Antibody Fv variants against a bacterial GIY-YIG nuclease family protein

The starting design was an antibody Fv whose heavy chain (HC) and light chain (LC) sat against helices and adjoining loops of the target, a bacterial GIY-YIG nuclease family protein. All structures and binding outcomes were estimated by computation, and none was measured.

Target sequence: MVVNFGGYRFSEPVKLVKWKPPPSSGVYALLVADSLGASYQVIYFGEAENLAGLSVDEHHPAYPCWLLLAGCKDNLYISAYLTYNWTRARRKALAKKLAARYRPFCNYETR

Starting design: VH: QVQLVQSGAEVKKPGASVKVSCKASGYTFTDKSIHWVRQAPGQGLEWMGYIFPDIDQTKYNEKFRGKATMTSDTSASTAYMELSSLRSDDTAVYYCARLFSIASGLDYWGQGTTVTVSS VL: DIVMTQSPSTLSASVGDRVTITCKASQDVRSYLAWYQQKPGKAPKLLISDASKTQSGVPSRFSGSGSGTEFTLTISSLQPDDFATYFCQQLNYQSSTFGQGTKLEIK

Backbone model:
């Protein structure tokens, strides 16, 4: 089931450890499922010029915050909105708009 | 089951240092942060900071920056907290506790280590 | 720093009473607030996480509510085992803060 952020249809969330990113630009969302697995809480919005080259592990500066929210890496989920052929400015504006609207913990509480 | 076992009570003179250990079992040690909490005699709880063993990241309450040093040994599933330049007002019980996630609270606590600093 | 202020500091009550303890945060802490019970000589015990999630093994008479800056712990019918000190704690990535505690005494 896809997720809607700000009117944009993000891909069906998948476990971060199993994610196979496409070689496309995009806006990505880090998510935590509730204890019942019924819903997701967005904890971080980011953007990348190439999702396939994105580090979403200990090399990402926000990774410690993601772990503190999720409790373990198997509880982390990721979803993306592909911005194929978008300008860099438009992609960054979307990421900023979504972060301002949803105020994910790890966009505002990281070092 | 999850268990945190701390080292025994310590009696120290002013100016000395002490290193308190916290051995974890029953879960994957590197996956969770270990927090340290102080309780002076007759007083409330004070958060001192945490270590995240997987990435060796620490955060300190600014009150204890320079006083406390938090480390871990992942091969021994053990967290450490060292207090330097001890003063009589460092006399307290020191707890370690596990945080599964910030939504979970500190769900498992060590038994506490009493540190007494007297001249 | 986020300051957590509990009220009251001391509460005298009788068995069977409904008891409410409040915790106010100086800033929005979302739902990341926990409640602990501590008896003399013992480590604190987690009662409530995420503002309102009761921990396994905690009697149903304990409940938590609130979000943002104001939170309450309620004991619906006080039992003899409930005379203890209670602490709230906000949890944050950068830091964490405990309230000063509420001592619940037998009247």
């Amino acid at each position: 089931m896809v997720v809607n952020f700000g009117g944009y249809r993000f891909s069906e969330p998948v476990k971060l450890v199993k994610w196979k990113p496409p070689p496309s630009s995009g806006v990505y969302a880090l998510l935590v499922a509730d204890s019942l697995g019924a819903s997701y809480q967005v904890i971080y919005f980011g953007e990348a010029e190439n999702l396939a080259g994105l580090s979403v592990d200990e090399h990402h500066p926000a990774y410690p915050c993601w772990l503190l929210l999720a409790g373990c890496k198997d509880n982390l989920y990721i979803s993306a909105y592909l911005t194929y052929n978008w300008t860099r400015a438009r992609r960054k504006a979307l990421a900023k708009k979504l972060a301002a609207r949803y105020r994910p913990f790890c966009n505002y509480e990281t070092r | 089951q999850v268990q945190l076992v701390q080292s025994g009570a310590e009696v120290k003179k002013p100016g000395a240092s002490v290193k308190v250990s916290c051995k974890a079992s029953g879960y994957t040690f590197t996956d969770k942060s270990i927090h340290w909490v102080r309780q002076a005699p007759g007083q409330g709880l004070e958060w001192m900071g945490y270590i995240f063993p997987d990435i060796d990241q620490t955060k300190y309450n600014e009150k204890f920056r320079g006083k406390a040093t938090m480390t871990s040994d992942t091969s021994a599933s053990t967290a450490y907290m060292e207090l330097s330049s001890l003063r009589s007002d460092d006399t307290a019980v020191y707890y370690c506790a596990r945080l599964f996630s910030i939504a979970s609270g500190l769900d498992y606590w060590g038994q506490g280590t009493t540190v007494t600093v007297s001249s | 720093d986020i300051v957590m202020t509990q009220s009251p500091s001391t509460l005298s009550a009788s068995v069977g009473d409904r008891v409410t303890i409040t915790c106010k945060a100086s800033q929005d802490v979302r739902s990341y607030l926990a409640w602990y019970q501590q008896k003399p000589g013992k480590a604190p015990k987690l009662l409530i996480s995420d503002a309102s999630k009761t921990q396994s093994g905690v009697p149903s008479r304990f409940s938590g509510s609130g979000s943002g800056t104001e939170f309450t712990l309620t004991i619906s019918s006080l039992q003899p085992d409930d005379f203890a000190t209670y602490f709230c704690q906000q949890l944050n990535y950068q830091s964490s803060t405990f309230g000063q505690g509420t001592k619940l005494e037998i009247k």

Residues were numbered sequentially along each chain. The HC loops lay mainly along the target's Pro64 to Gly71 stretch, while the LC loops reached target Gln41, Phe105 and the C-terminal tail. LC Tyr93 spanned both regions.

1. HC Y50L replaced a CDR-H2 tyrosine that only grazed target Leu68. The variant was predicted to perform far worse against the target than the starting design. It could not be placed reliably on the target. So light a contact did not explain the loss, but the ring may have supported the surrounding loops.

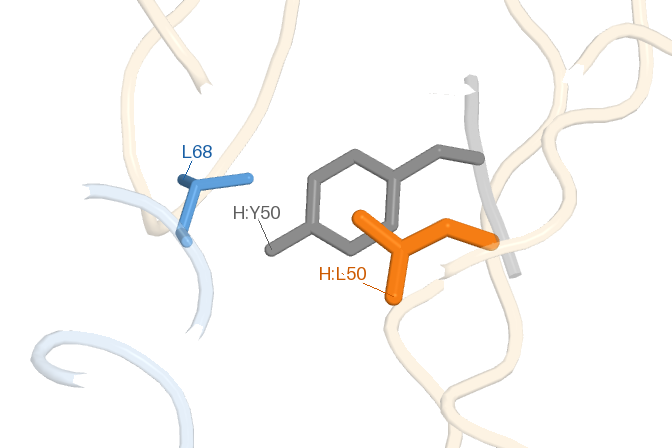
HC Y50L near target Leu68, with the old side chain in gray, the new one in orange and target residues in blue. The close-ups each come from a single predicted structure, whose polar contacts are dashed; the text counts only contacts that most of the models share.

2. LC N92F changed a CDR-L3 asparagine that brushed target Phe105 and Glu109. Predicted binding was far worse than that of the starting design. No dependable model of the complex emerged, although a bulky, nonpolar ring plausibly fitted poorly beside the glutamate.

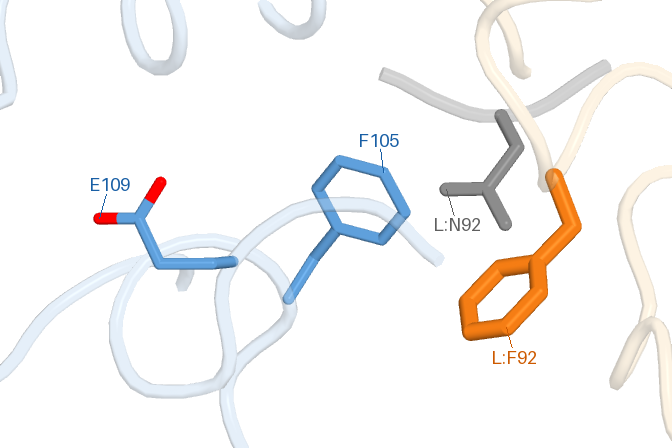
LC N92F beside target Phe105 and Glu109.

3. LC Q94N shortened a CDR-L3 glutamine that hydrogen-bonded to the backbone of target Thr110. The edit was predicted to improve binding greatly and was carried forward. Asn94 only skimmed target Glu109, Thr110 and Arg111. HC Gln57 eased off target Pro64, and LC Arg30 no longer sat near the like-charged target Arg103. The shorter amide may have let the Fv settle with less repulsion, since its own contacts did not explain the gain.

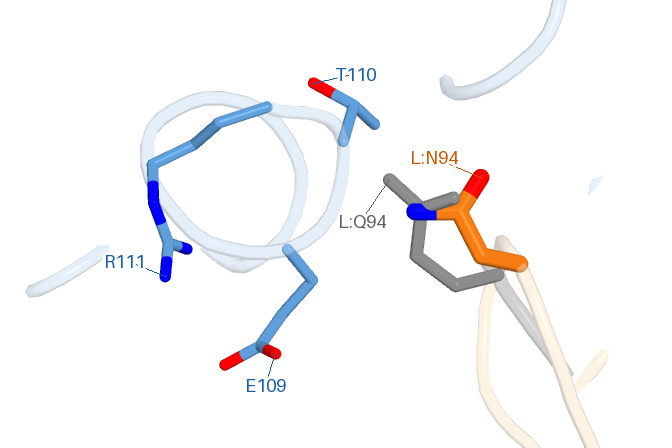
LC Q94N with target Glu109, Thr110 and Arg111.

4. LC N94Y put a large aromatic residue where that asparagine skimmed the target's tail. In the model, the variant engaged the target far less strongly than the best design so far. Tyr94 lay against target Glu109, Thr110 and Arg111 and hydrogen-bonded to the backbone of Thr110 and Arg111. HC Ile55 reached target Leu67, but HC Phe100 left target Gly71. Accommodating the ring may have shifted the Fv at a cost the added contacts could not repay.

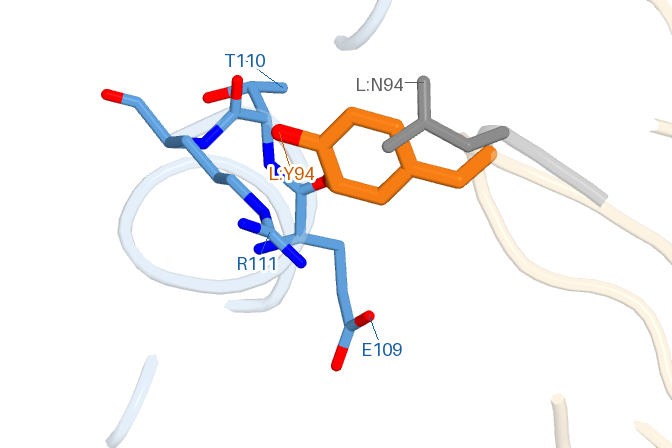
LC N94Y with target Glu109, Thr110 and Arg111.

5. HC Q57Y replaced a CDR-H2 glutamine in marginal contact with target Pro64. With this edit, the Fv was expected to bind more tightly, and it became the best design so far. Tyr57 rested on Pro64, probably because an aromatic face suits a proline ring. HC Ile55 also reached target Glu58, while LC Asn92 hydrogen-bonded to target Glu109 and LC Asn94 to that residue's backbone.

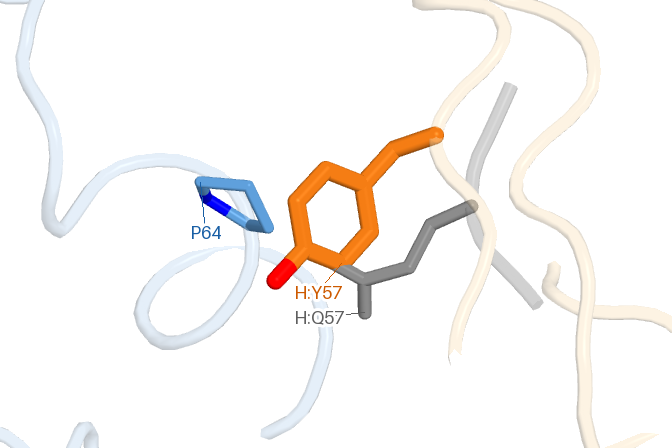
HC Q57Y next to target Pro64.

6. HC F52L removed a CDR-H2 ring that lay against target Leu67 and Leu68. The variant was predicted to underperform the best design so far. Leu52 met target Pro64 instead. Although HC Tyr50 and Ile55 took up contact with the target leucines, other contacts disappeared, including HC Phe100 with target Gly71 and LC Tyr93 with target Leu68. The broader phenylalanine likely covered this hydrophobic patch better.

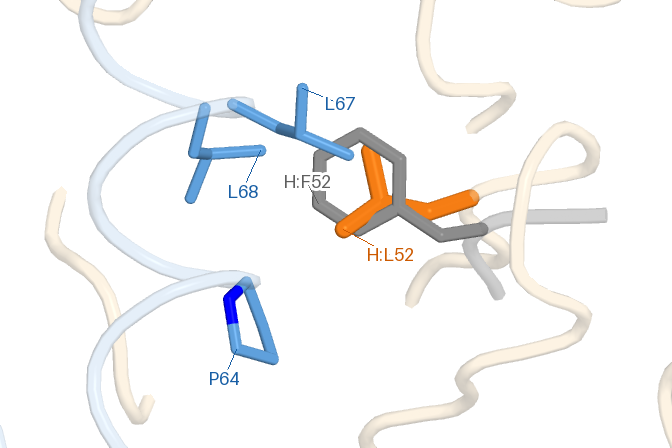
HC F52L with target Pro64, Leu67 and Leu68.

7. LC Y32T changed a CDR-L1 tyrosine that hydrogen-bonded to target Gln41 and leaned on target Phe105. The variant's computed performance was far worse than that of the best design so far. Thr32 made no consistent contact, LC Tyr93 also lost Phe105, and LC Arg30 again approached target Arg103. Threonine kept a hydroxyl but was probably too short to reach either of the tyrosine's partners.

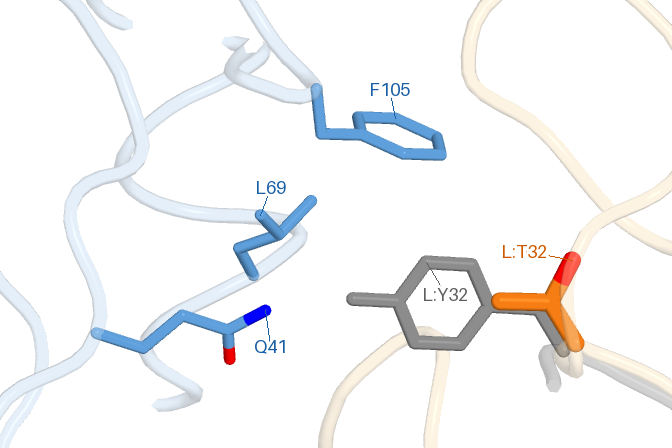
LC Y32T with target Gln41, Leu69 and Phe105.

8. HC Y50K placed a positive charge where tyrosine grazed target Leu68. Predicted binding was far worse than that of the best design so far. As with leucine, the complex could not be modelled with confidence. The shared result for nonpolar and charged replacements suggested a structural role for the tyrosine.

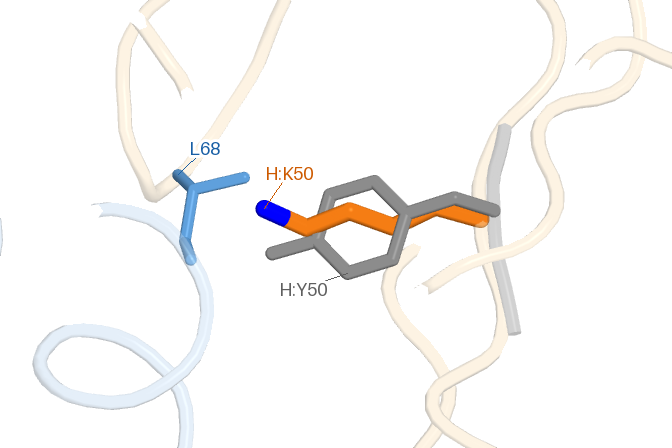
HC Y50K near target Leu68.

9. HC K32G removed a CDR-H1 lysine side chain from a position that touched target Gly71 and hydrogen-bonded to its backbone. By the predictions, the edit probably improved binding over the best design so far, and it was kept. Gly32 hydrogen-bonded to Gly71 backbone to backbone, and HC Ile55 gained contact with target Leu67. Losing the side chain may have allowed the main chains to draw closer.

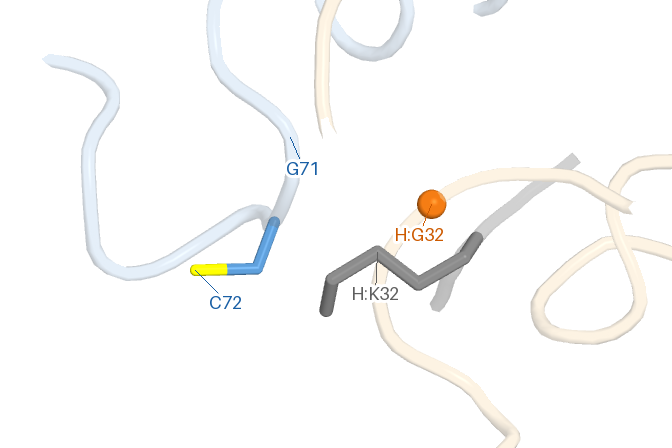
HC K32G beside target Gly71 and Cys72.

10. LC Y93P replaced the CDR-L3 tyrosine that contacted target Pro64, Cys65, Leu68, Phe105 and Thr110. The modelled variant engaged the target less strongly than the best design so far. Pro93 kept Cys65, Leu68 and Phe105 and added target Glu109, but missed Pro64 and Thr110. LC Arg30 lost a salt bridge to Glu109, and LC Asn94 lost its hydrogen bond to the target Arg111 backbone. Proline probably both shortened the reach and constrained the loop.

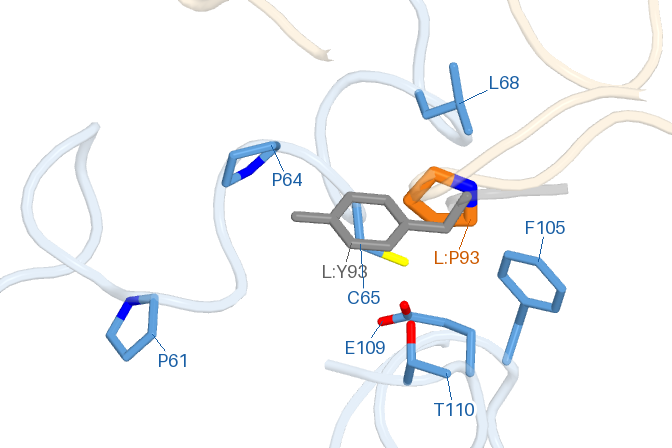
LC Y93P among target Pro61, Pro64, Cys65, Leu68, Phe105, Glu109 and Thr110.

11. HC D31Q exchanged a CDR-H1 aspartate resting on target Cys72 for a longer, neutral amide. With this edit, the Fv was expected to bind about as before, and the best design so far stayed unchanged. Gln31 made the same contact, which suggested that charge mattered little there.

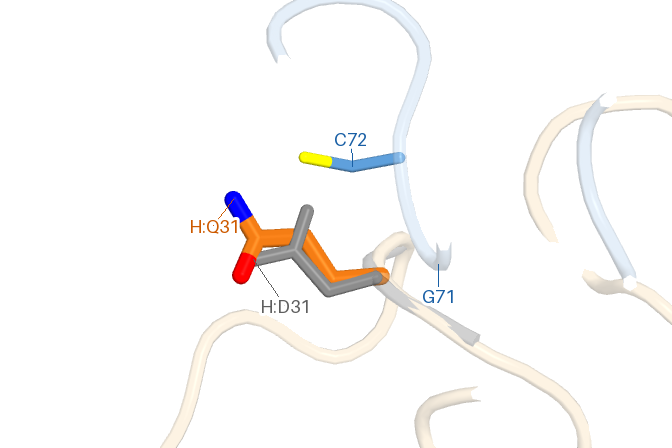
HC D31Q beside target Gly71 and Cys72.

12. HC F100N changed a CDR-H3 phenylalanine that lay over target Gly71. The variant was computed to fall short of the best design so far. Asn100 scarcely reached Gly71. Glycine leaves its backbone exposed, and a flat ring likely covered that surface better than a small amide.

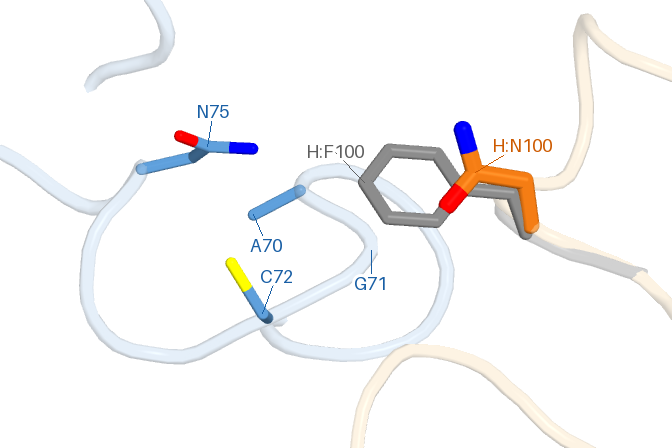
HC F100N with target Ala70, Gly71, Cys72 and Asn75.

13. HC G32D added an acidic side chain where glycine's backbone bonded to target Gly71. The variant was predicted to perform far worse than the best design so far. Asp32 lost the hydrogen bond and kept only faint contact. HC Ile55 left target Leu67, although LC Asn92 pressed against target Glu109. Aspartate may have obstructed the close approach and, unlike lysine, had no side-chain donor for a backbone carbonyl.

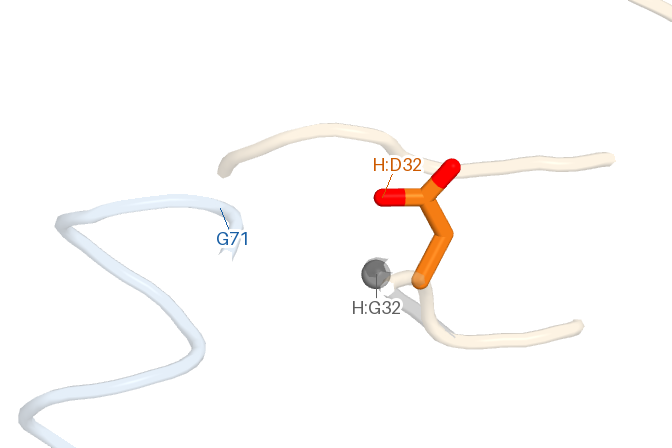
HC G32D next to target Gly71.

14. HC I102N replaced a CDR-H3 isoleucine that nestled among target Leu68, Leu69 and Phe105 and shared a backbone hydrogen bond with Leu68. Predicted binding was worse than that of the best design so far. Asn102 retained the bond and the leucine contacts but lost Phe105, and LC Arg30 traded its salt bridge with target Glu109 for proximity to target Arg103. A polar amide probably suited this nonpolar cluster poorly.

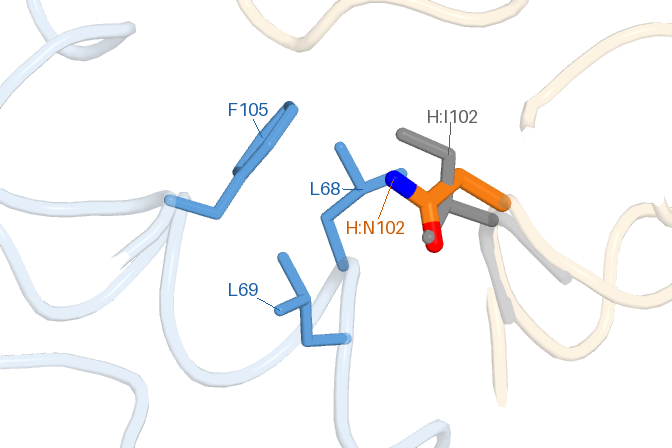
HC I102N among target Leu68, Leu69 and Phe105.

15. HC D54Y changed a CDR-H2 aspartate that brushed target Leu67 and Lys73. By the predictions, the edit probably made little difference to binding, and it was not kept. Tyr54 lay against Lys73, and this packing may simply have offset a lost attraction between opposite charges.

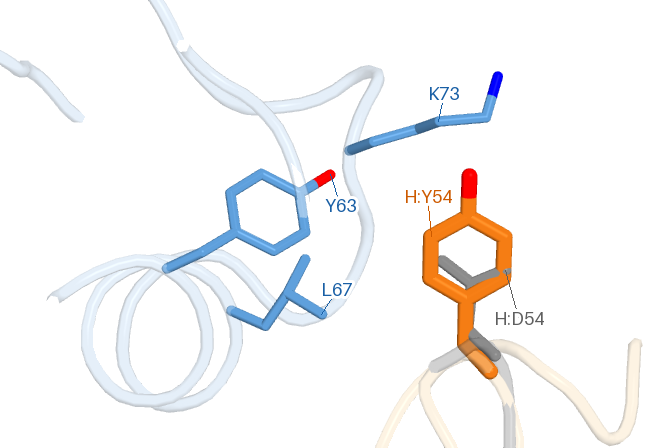
HC D54Y with target Tyr63, Leu67 and Lys73.

16. LC N94D put a carboxylate in place of the amide at a position that by then hydrogen-bonded to the backbone of target Glu109 and Arg111. In the model, the variant engaged the target far less strongly than the best design so far. Asp94 held no lasting contact, LC Tyr93 lost target Leu68 and Phe105, and HC Ile55 lost target Pro64. Despite its similar size, aspartate lacked the amide's hydrogen-bond donor and may have been repelled by Glu109.

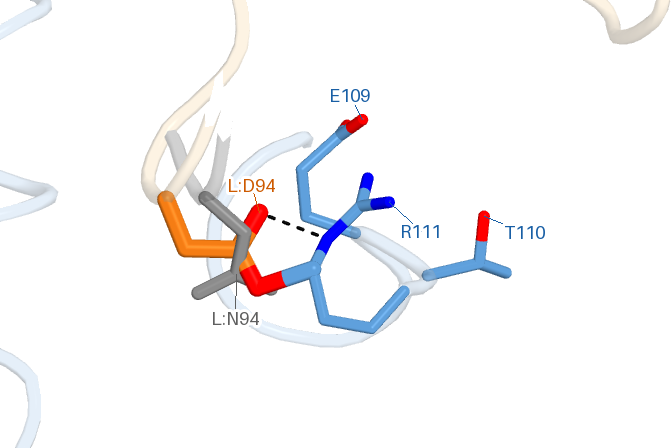
LC N94D with target Glu109, Thr110 and Arg111.

The best design overall carried HC K32G+Q57Y and LC Q94N. It was predicted to bind far better than the starting design, and its interface was modelled with confidence.

Final design: VH: QVQLVQSGAEVKKPGASVKVSCKASGYTFTDGSIHWVRQAPGQGLEWMGYIFPDIDYTKYNEKFRGKATMTSDTSASTAYMELSSLRSDDTAVYYCARLFSIASGLDYWGQGTTVTVSS VL: DIVMTQSPSTLSASVGDRVTITCKASQDVRSYLAWYQQKPGKAPKLLISDASKTQSGVPSRFSGSGSGTEFTLTISSLQPDDFATYFCQQLNYNSSTFGQGTKLEIK

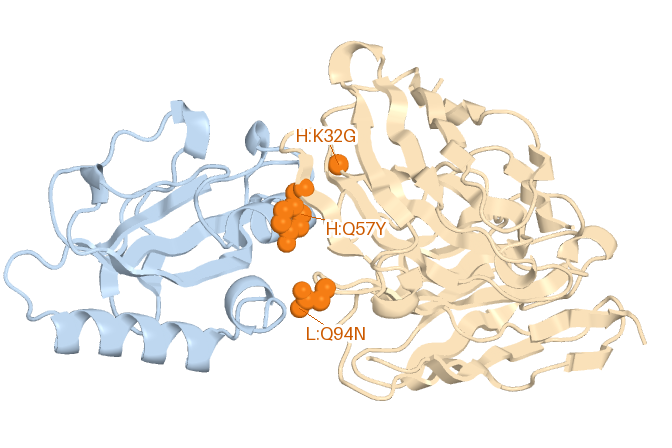
The whole final complex, with the target in pale blue, the Fv in pale orange and the side chains that differ from the start as orange spheres.

Taken together, the predictions favored aromatic and hydrophobic cover of the target's helical patch: HC Tyr57 on Pro64, HC Phe52 on Leu67 and Leu68, HC Ile102 on Leu68, Leu69 and Phe105, and LC Tyr93 bridging Pro64 and Phe105. LC Tyr32 supplied a ring for target Phe105 and a hydrogen bond to target Gln41. At target Gly71, the preferred partners were a glycine backbone at HC 32 and a ring at HC 100. The target's tail favored short, neutral amides at LC 92 and 94, while HC 31 and 54 tolerated the replacements tested. The predictions argued against replacing HC Tyr50 despite its slight contact, trading the interface rings for smaller residues, making HC 102 polar, adding bulk at LC 92 or 94, and placing aspartate at HC 32 or LC 94.